# Fitting a nanobody to a sulfur carrier protein

The starting design is a 120-residue nanobody (VHH) with no well-defined way of sitting on its target, the putative sulfur carrier protein VNG_5061C/VNG_5236C/VNG_6059C/VNG_6467C. Every structure here is computed, and each mutation's effect is judged from the modelled interface, with nothing measured.

Target sequence: MSADYDITETLDVKGASCPMPVVKTKSAIDDLAEGEILEVLATDSGSMSDIDGWASGTAGVELVDQEEGDDVYKHYVRKTK

Starting nanobody: QVQLQESGGGLVQPGGSLRLSCTASESISDRFIEGWYRQISGKERELVARILTFSGRTDYSDSVKGRFTITRDNTKNTVYLQMNSLKRGDTAVYYCNAFFLEDDELEDIWGQGTQVTVSS

In silico complex, binder last:
């Protein structure tokens, strides 16, 4: 199940390619409450830099962690405001 | 409404270079991807190069890797395509394209195209 975080919602974007992981992440995080964490599952390796770049440039979100597994990239994004 | 304007196309000899520019008519707040496509006569439009705004990550089609370079000037709202070592097979109409998010809806826009002709 979820690894190390108190996950509010898991967004499954496996199989989706650029820019869909970032687009879907933005849409999903908008529905969360302050302090909640979204887990994002992606297979596009570009999602690592894309989600990091998006979170760094966006007020109200924080990239908590990213994990690179064998077949899946996991991104943990917190709604901060 | 946002419009994209391409410039820099023209006639060039094989082995030559051209630099295409694409400028948006107004600032686009949530741009995700900007890029260049081309349509070779009698074929479908194909990706040439793209750049992701947030990360700066780029993708190139195999046919242009090592010869074309896409860059972006955020201060000028402009994307460039530097085309080096041009071949007759690069002759096409080149289209600028942008994907952006407006009110949580993903939208795309296209320029009118600029002709690049590689001929001696």
């Amino acid at each position: 199940m979820s690894a190390d975080y108190d996950i509010t919602e898991t967004l499954d974007v496996k199989g989706a390619s650029c820019p869909m992981p970032v687009v879907k992440t933005k849409s999903a995080i908008d529905d969360l409450a302050e302090g909640e964490i979204l887990e994002v599952l992606a297979t596009d390796s570009g999602s690592m830099s894309d989600i990091d770049g998006w979170a760094s440039g966006t007020a109200g979100v924080e990239l908590v962690d990213q994990e690179e597994g064998d077949d899946v990239y996991k991104h943990y994004v917190r709604k901060t405001k | 409404q946002v419009q994209l304007q391409e410039s820099g196309g023209g006639l060039v000899q094989p082995g030559g270079s051209l630099r295409l520019s694409c400028t948006a008519s107004e600032s686009i707040s949530d741009r995700f991807i900007e890029g260049w496509y081309r349509q070779i006569s009698g074929k479908e439009r194909e990706l040439v190069a793209r750049i992701l705004t947030f990360s700066g990550r780029t993708d190139y089609s195999d046919s242009v890797k090592g010869r074309f370079t896409i860059t972006r000037d955020n201060t000028k709202n402009t994307v460039y395509l530097q085309m080096n070592s041009l071949k007759r097979g690069d002759t096409a109409v080149y289209y600028c394209n942008a994907f952006f998010l407006e009110d949580d809806e993903l939208e795309d826009i296209w320029g009118q195209g600029t002709q690049v002709t590689v001929s001696s």

Residues are numbered sequentially along each chain, with no antibody numbering scheme. Each step mutates the best design so far and is compared with it.

## 1. Ile33 to Ser and Glu105 to Asn

The nanobody's Ile33, in CDR1, becomes Ser, and Glu105, in CDR3, becomes Asn. Without a settled pose, neither original residue has contacts to describe.

The pair is predicted to bind better, and both mutations are kept. A pose emerges with Ser33 against Pro19, in a target loop, while Asn105 finds no consistent partner. A smaller side chain may make room for the proline, and removing a negative charge may suit an acidic target, but the effects cannot be separated.

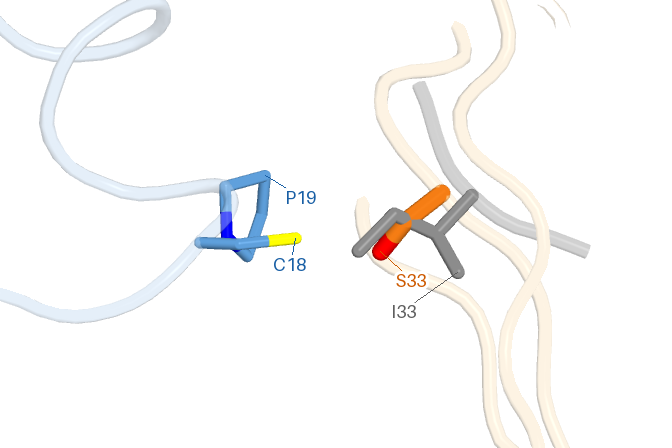
Ile33 to Ser near the target's Cys18 and Pro19, with the old side chain gray, the new one orange and target residues blue. The close-ups each come from a single predicted structure, whose polar contacts are dashed; the text follows the consensus of the predictions, so the two can differ.

## 2. Phe54 to Leu and Phe99 to Met

Two nanobody phenylalanines change: Phe54 in CDR2 to Leu, and Phe99 in CDR3 to Met. The first rests on Gly53 and Trp54 in a target helix, the second on the target's Pro19.

The modelled interface deteriorates sharply, and the pose becomes uncertain. At least one ring appears to matter, though this step cannot say which. Both mutations are dropped.

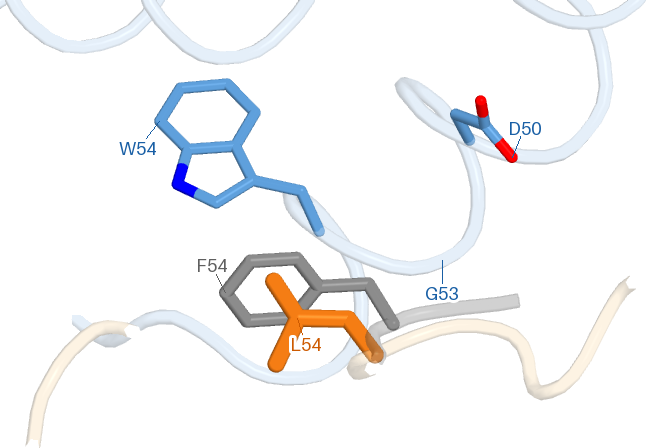
Phe54 to Leu, overlaid on the earlier design's pose, with the target's Asp50, Gly53 and Trp54.

## 3. Phe54 to Leu

Now the nanobody's Phe54, which covers the target's Gly53 and Trp54, becomes Leu alone.

This too ranks far lower, with no reliable pose, so the mutation could account for the previous result by itself. Glycine leaves a helix's backbone exposed, and a flat ring probably lies across that patch and the adjacent tryptophan better than branched leucine does.

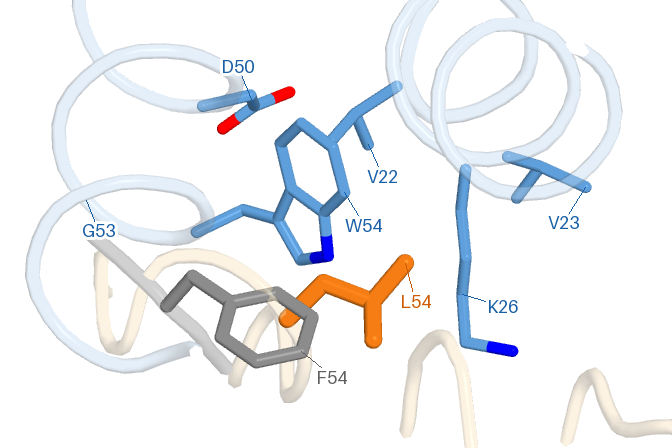
Phe54 to Leu with the target's Val22, Val23, Lys26, Asp50, Gly53 and Trp54.

## 4. Arg50 to Asp and Phe54 to Trp

In CDR2, Arg50 becomes Asp and Phe54 becomes Trp. The arginine lies against the target's Cys18, and the phenylalanine against its Gly53 and Trp54.

The result is a large predicted loss, again without a dependable pose. Aspartate could be repelled by the acidic target, or tryptophan could be too bulky. Neither can be singled out, and neither is kept.

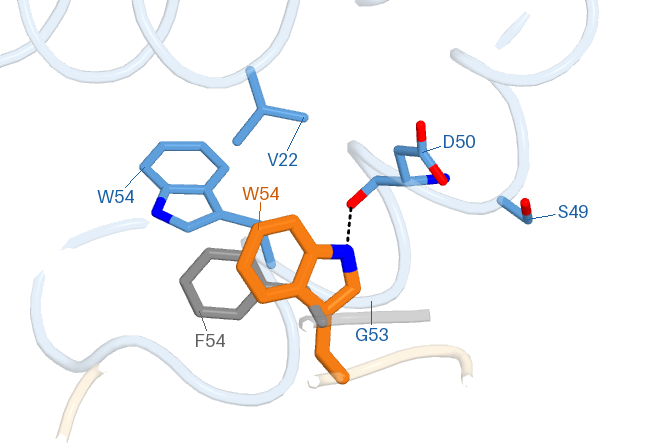
Phe54 to Trp with the target's Val22, Ser49, Asp50, Gly53 and Trp54.

## 5. Leu106 to Pro

Leu106 in CDR3, which touches Met20 and Val23 on a target helix, becomes Pro.

The design ranks about the same, so Leu stays. Pro106 has no lasting contact. The nanobody's Arg57 picks up the target's Cys18, while its Ser33, Arg50 and Leu52 let go of the target's Pro19, Cys18 and Asp50, respectively. The contacts do not explain why this costs so little.

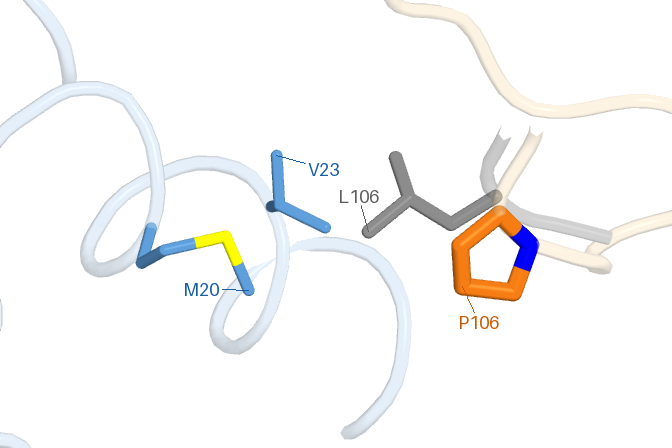
Leu106 to Pro beside the target's Met20 and Val23.

## 6. Leu52 to Met

Leu52 in CDR2 becomes Met. The leucine sits against the target's Cys18, Pro19 and Asp50, bridging a loop and a helix.

The modelled interface improves, and Met52 is carried forward. It keeps the same partners, although the nanobody's Phe32 and Ser33 leave the target's Pro19 and its Ser55 stops packing against the target's Asp50. The benefit may lie in fit, since an unbranched, flexible chain can follow an uneven surface.

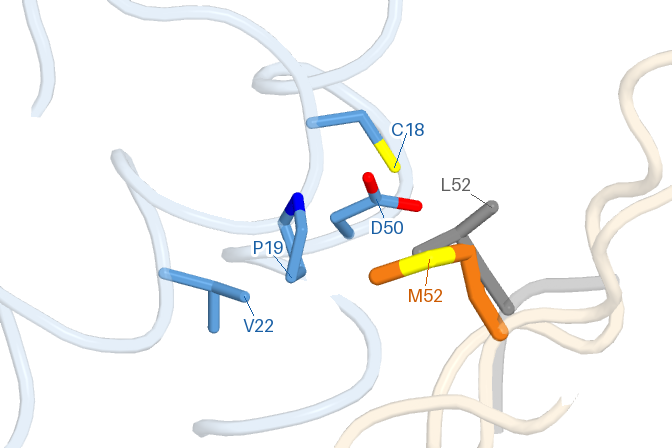
Leu52 to Met among the target's Cys18, Pro19, Val22 and Asp50.

## 7. Arg57 to Trp

Arg57 in CDR2 lies over the target's Gly46 and forms a salt bridge with its Asp50. It is replaced by Trp.

This variant is predicted to bind much worse, and no clear pose survives. Tryptophan offers ample surface but no positive charge, which suggests that the pairing with aspartate helps locate the loop. Arg57 stays.

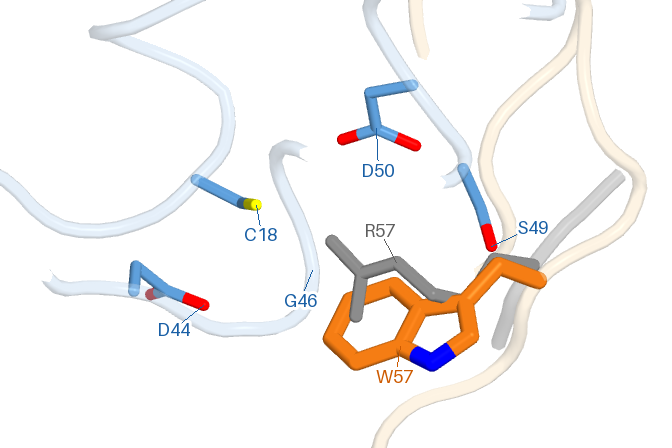
Arg57 to Trp with the target's Cys18, Asp44, Gly46, Ser49 and Asp50.

## 8. Phe99 to Val

Phe99, the CDR3 residue resting on the target's Pro19, becomes the smaller Val.

It is a predicted gain, and Val99 joins the best design so far. Valine still reaches the proline and the nanobody's Ser33 regains contact with it, while Leu106 in CDR3 loses the target's Val23. A compact nonpolar group probably lets the proline settle in more closely.

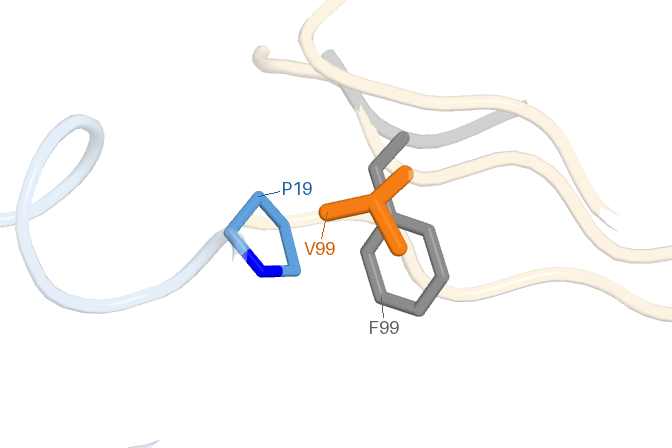
Phe99 to Val next to the target's Pro19.

## 9. Ser33 to Tyr

Ser33 in CDR1, also touching the target's Pro19, grows into Tyr.

The design ranks much lower and is set aside. Tyr33 meets the proline and the nanobody's Phe54 gains the target's Val22, but Val99 in CDR3 loses the proline. Asp104, in the same loop, loses its salt bridge to the target's Lys26 and moves away from its Asp30. The large ring likely props CDR3 away from the surface.

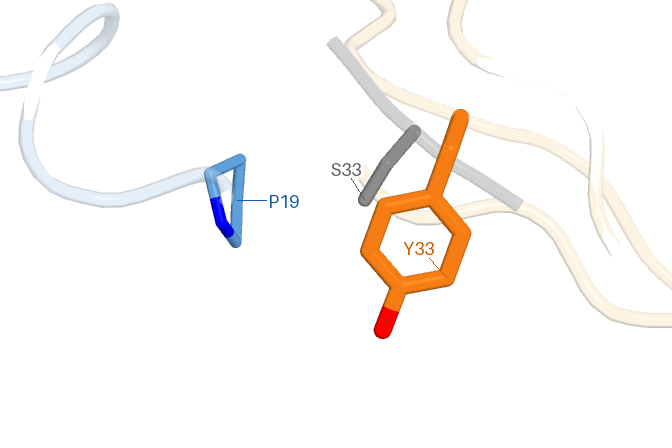
Ser33 to Tyr beside the target's Pro19.

## 10. Val99 to Thr

The nanobody's Val99, packed against the target's Pro19, becomes Thr, which has a similar shape with a hydroxyl in place of one methyl.

Predicted binding is worse, so Val stays. Thr99 only grazes the proline, and the salt bridge from the nanobody's Asp104 to the target's Lys26 disappears. With size nearly unchanged, polarity is the likely problem, as a proline ring offers a hydroxyl no partner.

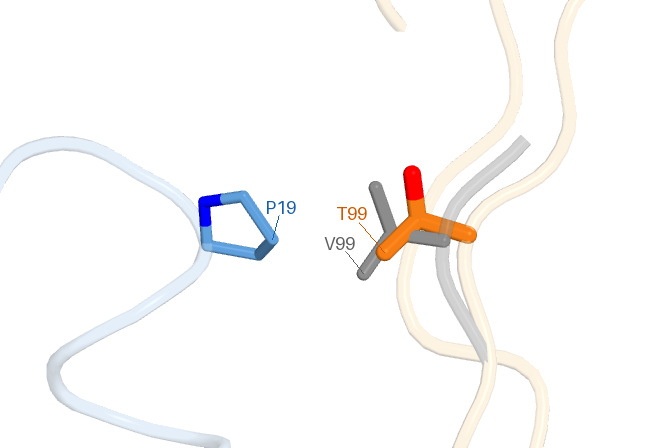
Val99 to Thr facing the target's Pro19.

## 11. Phe54 to Pro

Phe54 in CDR2, lying on the target's Gly53 and Trp54, is changed to Pro.

The modelled interface deteriorates, and Phe is retained. Pro54 touches the target's Trp54 and Gly57 but misses Gly53. The nanobody's Ser55 loses its contact with the target's Ser49 and its hydrogen bond to Asp50, and the nanobody's Arg57 leaves the target's Gly46. Proline probably reshapes the loop as well as removing the flat aromatic face.

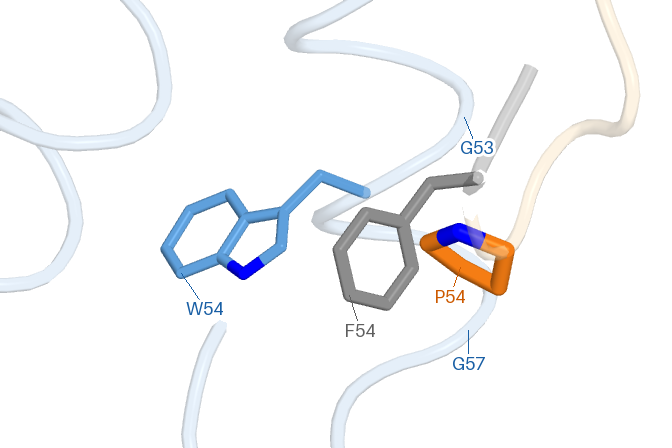
Phe54 to Pro with the target's Gly53, Trp54 and Gly57.

## 12. Arg50 to Trp

The nanobody's Arg50, which leans on Cys18 in the target loop, becomes Trp.

The variant ranks lower and is not kept. Trp50 still touches the cysteine, but the nanobody's Met52 trades that residue for the target's Val22, and its Ser55 now packs against the target's Asp50. The rigid ring may displace methionine from a place that the slender arginine leaves free.

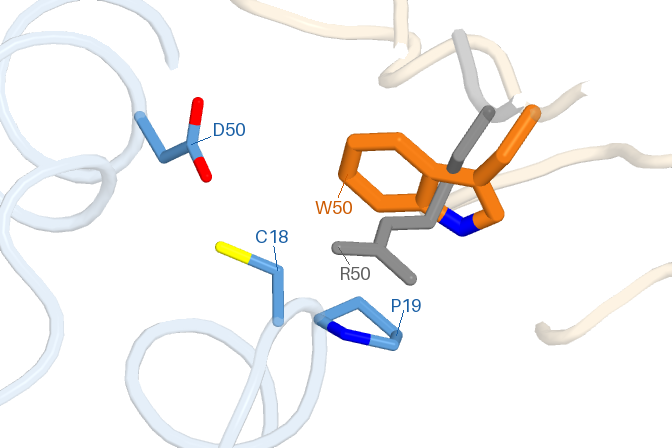
Arg50 to Trp near the target's Cys18, Pro19 and Asp50.

## 13. Leu101 to Trp

Leu101 in CDR3 rests against Lys26 on a target helix. It becomes Trp.

This brings a predicted loss, and Leu stays. Trp101 contacts the target's Val23 instead, as does the nanobody's Leu106, while its Asp104 moves away from the target's Lys26 and Asp30, breaking the salt bridge. Leucine seems to fit the nonpolar stem of the lysine, whereas the bulkier ring may shift the loop.

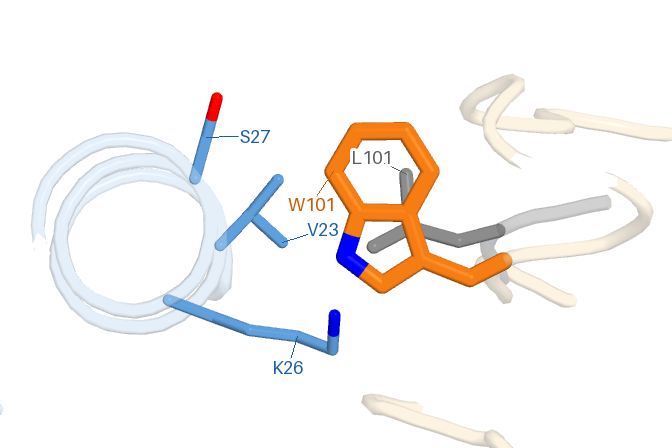
Leu101 to Trp with the target's Val23, Lys26 and Ser27.

## 14. Leu106 to Pro

Leu106 becomes Pro again, this time in a nanobody carrying Met52 and Val99. Here the leucine touches only the target's Met20.

The design is predicted to bind better, and Pro106 is adopted. It contacts both Met20 and Val23. The nanobody's Asp104 gives up its salt bridge with the target's Lys26 and gains a backbone hydrogen bond to its Ser27, despite coming near the like-charged Asp31. Proline may hold CDR3 in a shape that fits the helix. The same mutation made little difference in step 5, so its value appears to depend on the surrounding sequence.

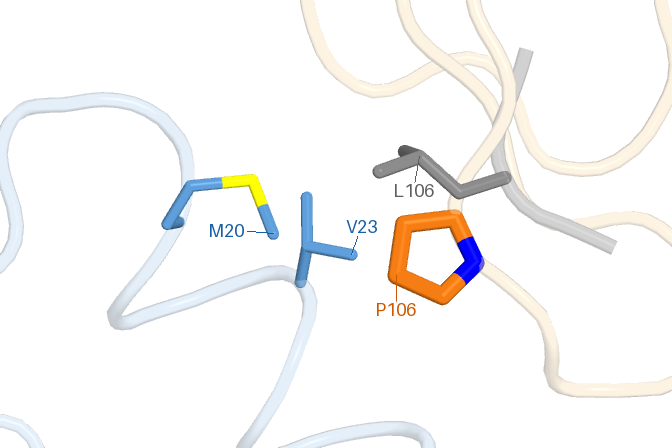
Leu106 to Pro alongside the target's Met20 and Val23.

## 15. Arg57 to Thr

The nanobody's Arg57, which covers the target's Gly46 and pairs with its Asp50, becomes the short, polar Thr.

A large predicted loss follows, and Arg remains. Thr57 merely brushes the target's Ser49. Since a small replacement and a bulky one both fare badly, arginine's reach and positive charge are probably what count.

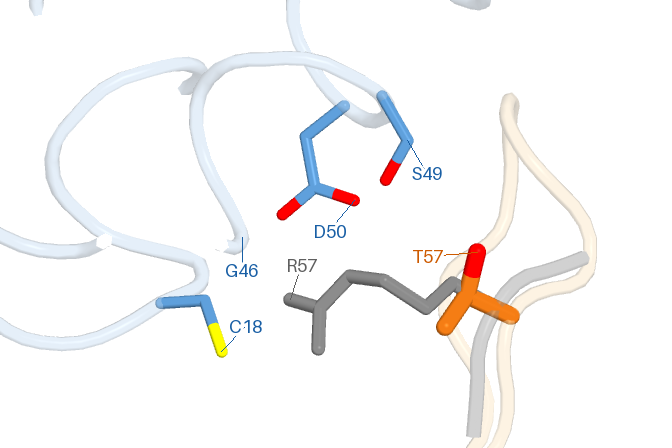
Arg57 to Thr with the target's Cys18, Gly46, Ser49 and Asp50.

## 16. Phe32 to Ile and Ser33 to Ile

Phe32 and Ser33 in CDR1 both become Ile. The phenylalanine spans the target's Val22, Val23 and Lys26, and the serine touches its Pro19.

The pair ranks far lower and is discarded. Both isoleucines contact Pro19, while the nanobody's Met52 and Val99 lose it, and Met52 also leaves the target's Asp50. The nanobody's Phe54 gains the target's Val22 and its Asp104 regains the Lys26 salt bridge. Losing the ring on the helix, crowding the proline, or both could be responsible.

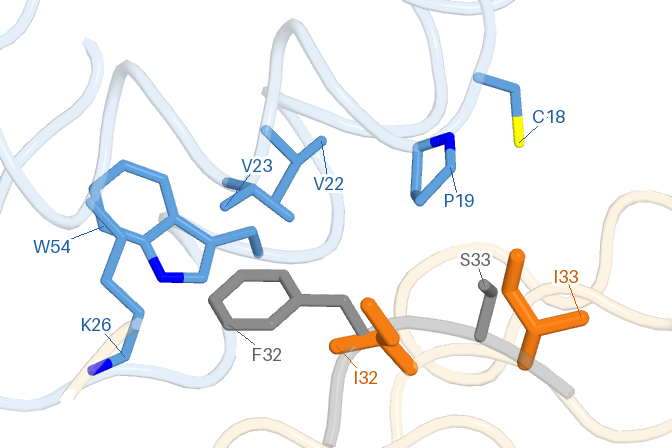
Phe32 to Ile and Ser33 to Ile with the target's Cys18, Pro19, Val22, Val23, Lys26 and Trp54.

## 17. Met52 to Phe

Met52 in CDR2, in contact with the target's Cys18, Pro19 and Asp50, becomes Phe.

The variant is predicted to bind worse, so Met is kept. Phe52 holds the cysteine and proline but misses the aspartate. The nanobody's Phe32 gains the proline, while its Arg50 stops packing on the cysteine. Methionine now ranks above both a branched and an aromatic alternative, which supports the idea that flexibility helps here.

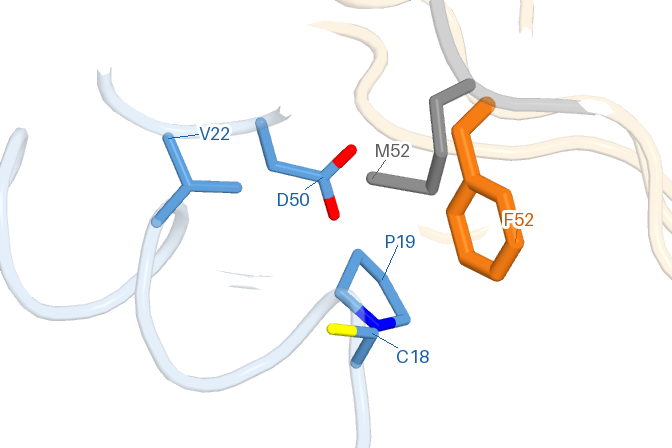
Met52 to Phe among the target's Cys18, Pro19, Val22 and Asp50.

## 18. Arg50 to Trp

The nanobody's Arg50 becomes Trp again, now with Pro106 in place. In this design the arginine both lies against the target's Cys18 and hydrogen bonds to its backbone.

The modelled interface deteriorates badly, and Arg stays. Trp50 keeps the packing but not the hydrogen bond. The nanobody's Ser55 packs against the target's Asp50, and its Pro106 slips off the target's Val23. Having a hydrogen bond to lose may explain why the cost exceeds that in step 12.

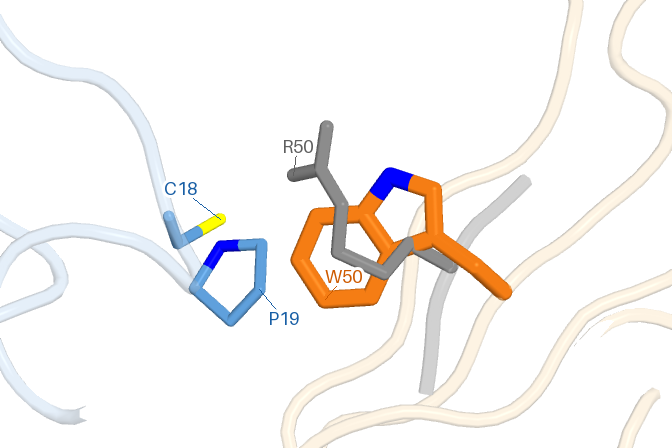
Arg50 to Trp beside the target's Cys18 and Pro19.

## The overall best design

The best design comes from step 14 and carries Ile33 to Ser, Leu52 to Met, Phe99 to Val, Glu105 to Asn and Leu106 to Pro. It ranks far higher than the start, though its predicted interface is only moderately confident.

Final nanobody: QVQLQESGGGLVQPGGSLRLSCTASESISDRFSEGWYRQISGKERELVARIMTFSGRTDYSDSVKGRFTITRDNTKNTVYLQMNSLKRGDTAVYYCNAVFLEDDNPEDIWGQGTQVTVSS

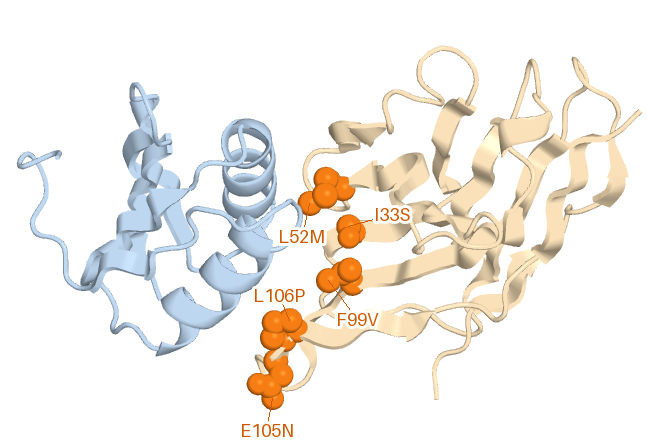
The whole final complex, with the target pale blue, the nanobody pale orange and side chains that differ from the start as orange spheres.

## What this target wants from a binder

Around the target's Cys18 and Pro19, the predictions favor small or flexible side chains: Ser at nanobody position 33, compact nonpolar Val at 99 and Met at 52. Arg50 complements them by bonding to the cysteine's backbone. Aromatic rings at any of these positions rank lower, as does polar Thr at 99.

On the helical surface from the target's Gly46 to Trp54, the predictions favor a flat ring and a long positive side chain. The nanobody's Phe54 covers the target's Gly53 and Trp54, while its Arg57, supported by a hydrogen bond from Ser55, engages the target's Asp50. Every variant replacing Phe54 or Arg57 in the nanobody is predicted to bind worse.

Along the target's Met20, Val22, Val23 and Lys26, the favored design offers nonpolar contact from Phe32, Leu101 and Pro106, although Phe32 is never tested alone and proline helps only in the later sequence. The nanobody's Asp104 makes a backbone hydrogen bond to the target's Ser27 but sits near its Asp30 and Asp31, so the value of that charge is unsettled. Above all, the predictions argue against adding bulk for its own sake, because a larger side chain can keep its contact while its neighbours lose theirs.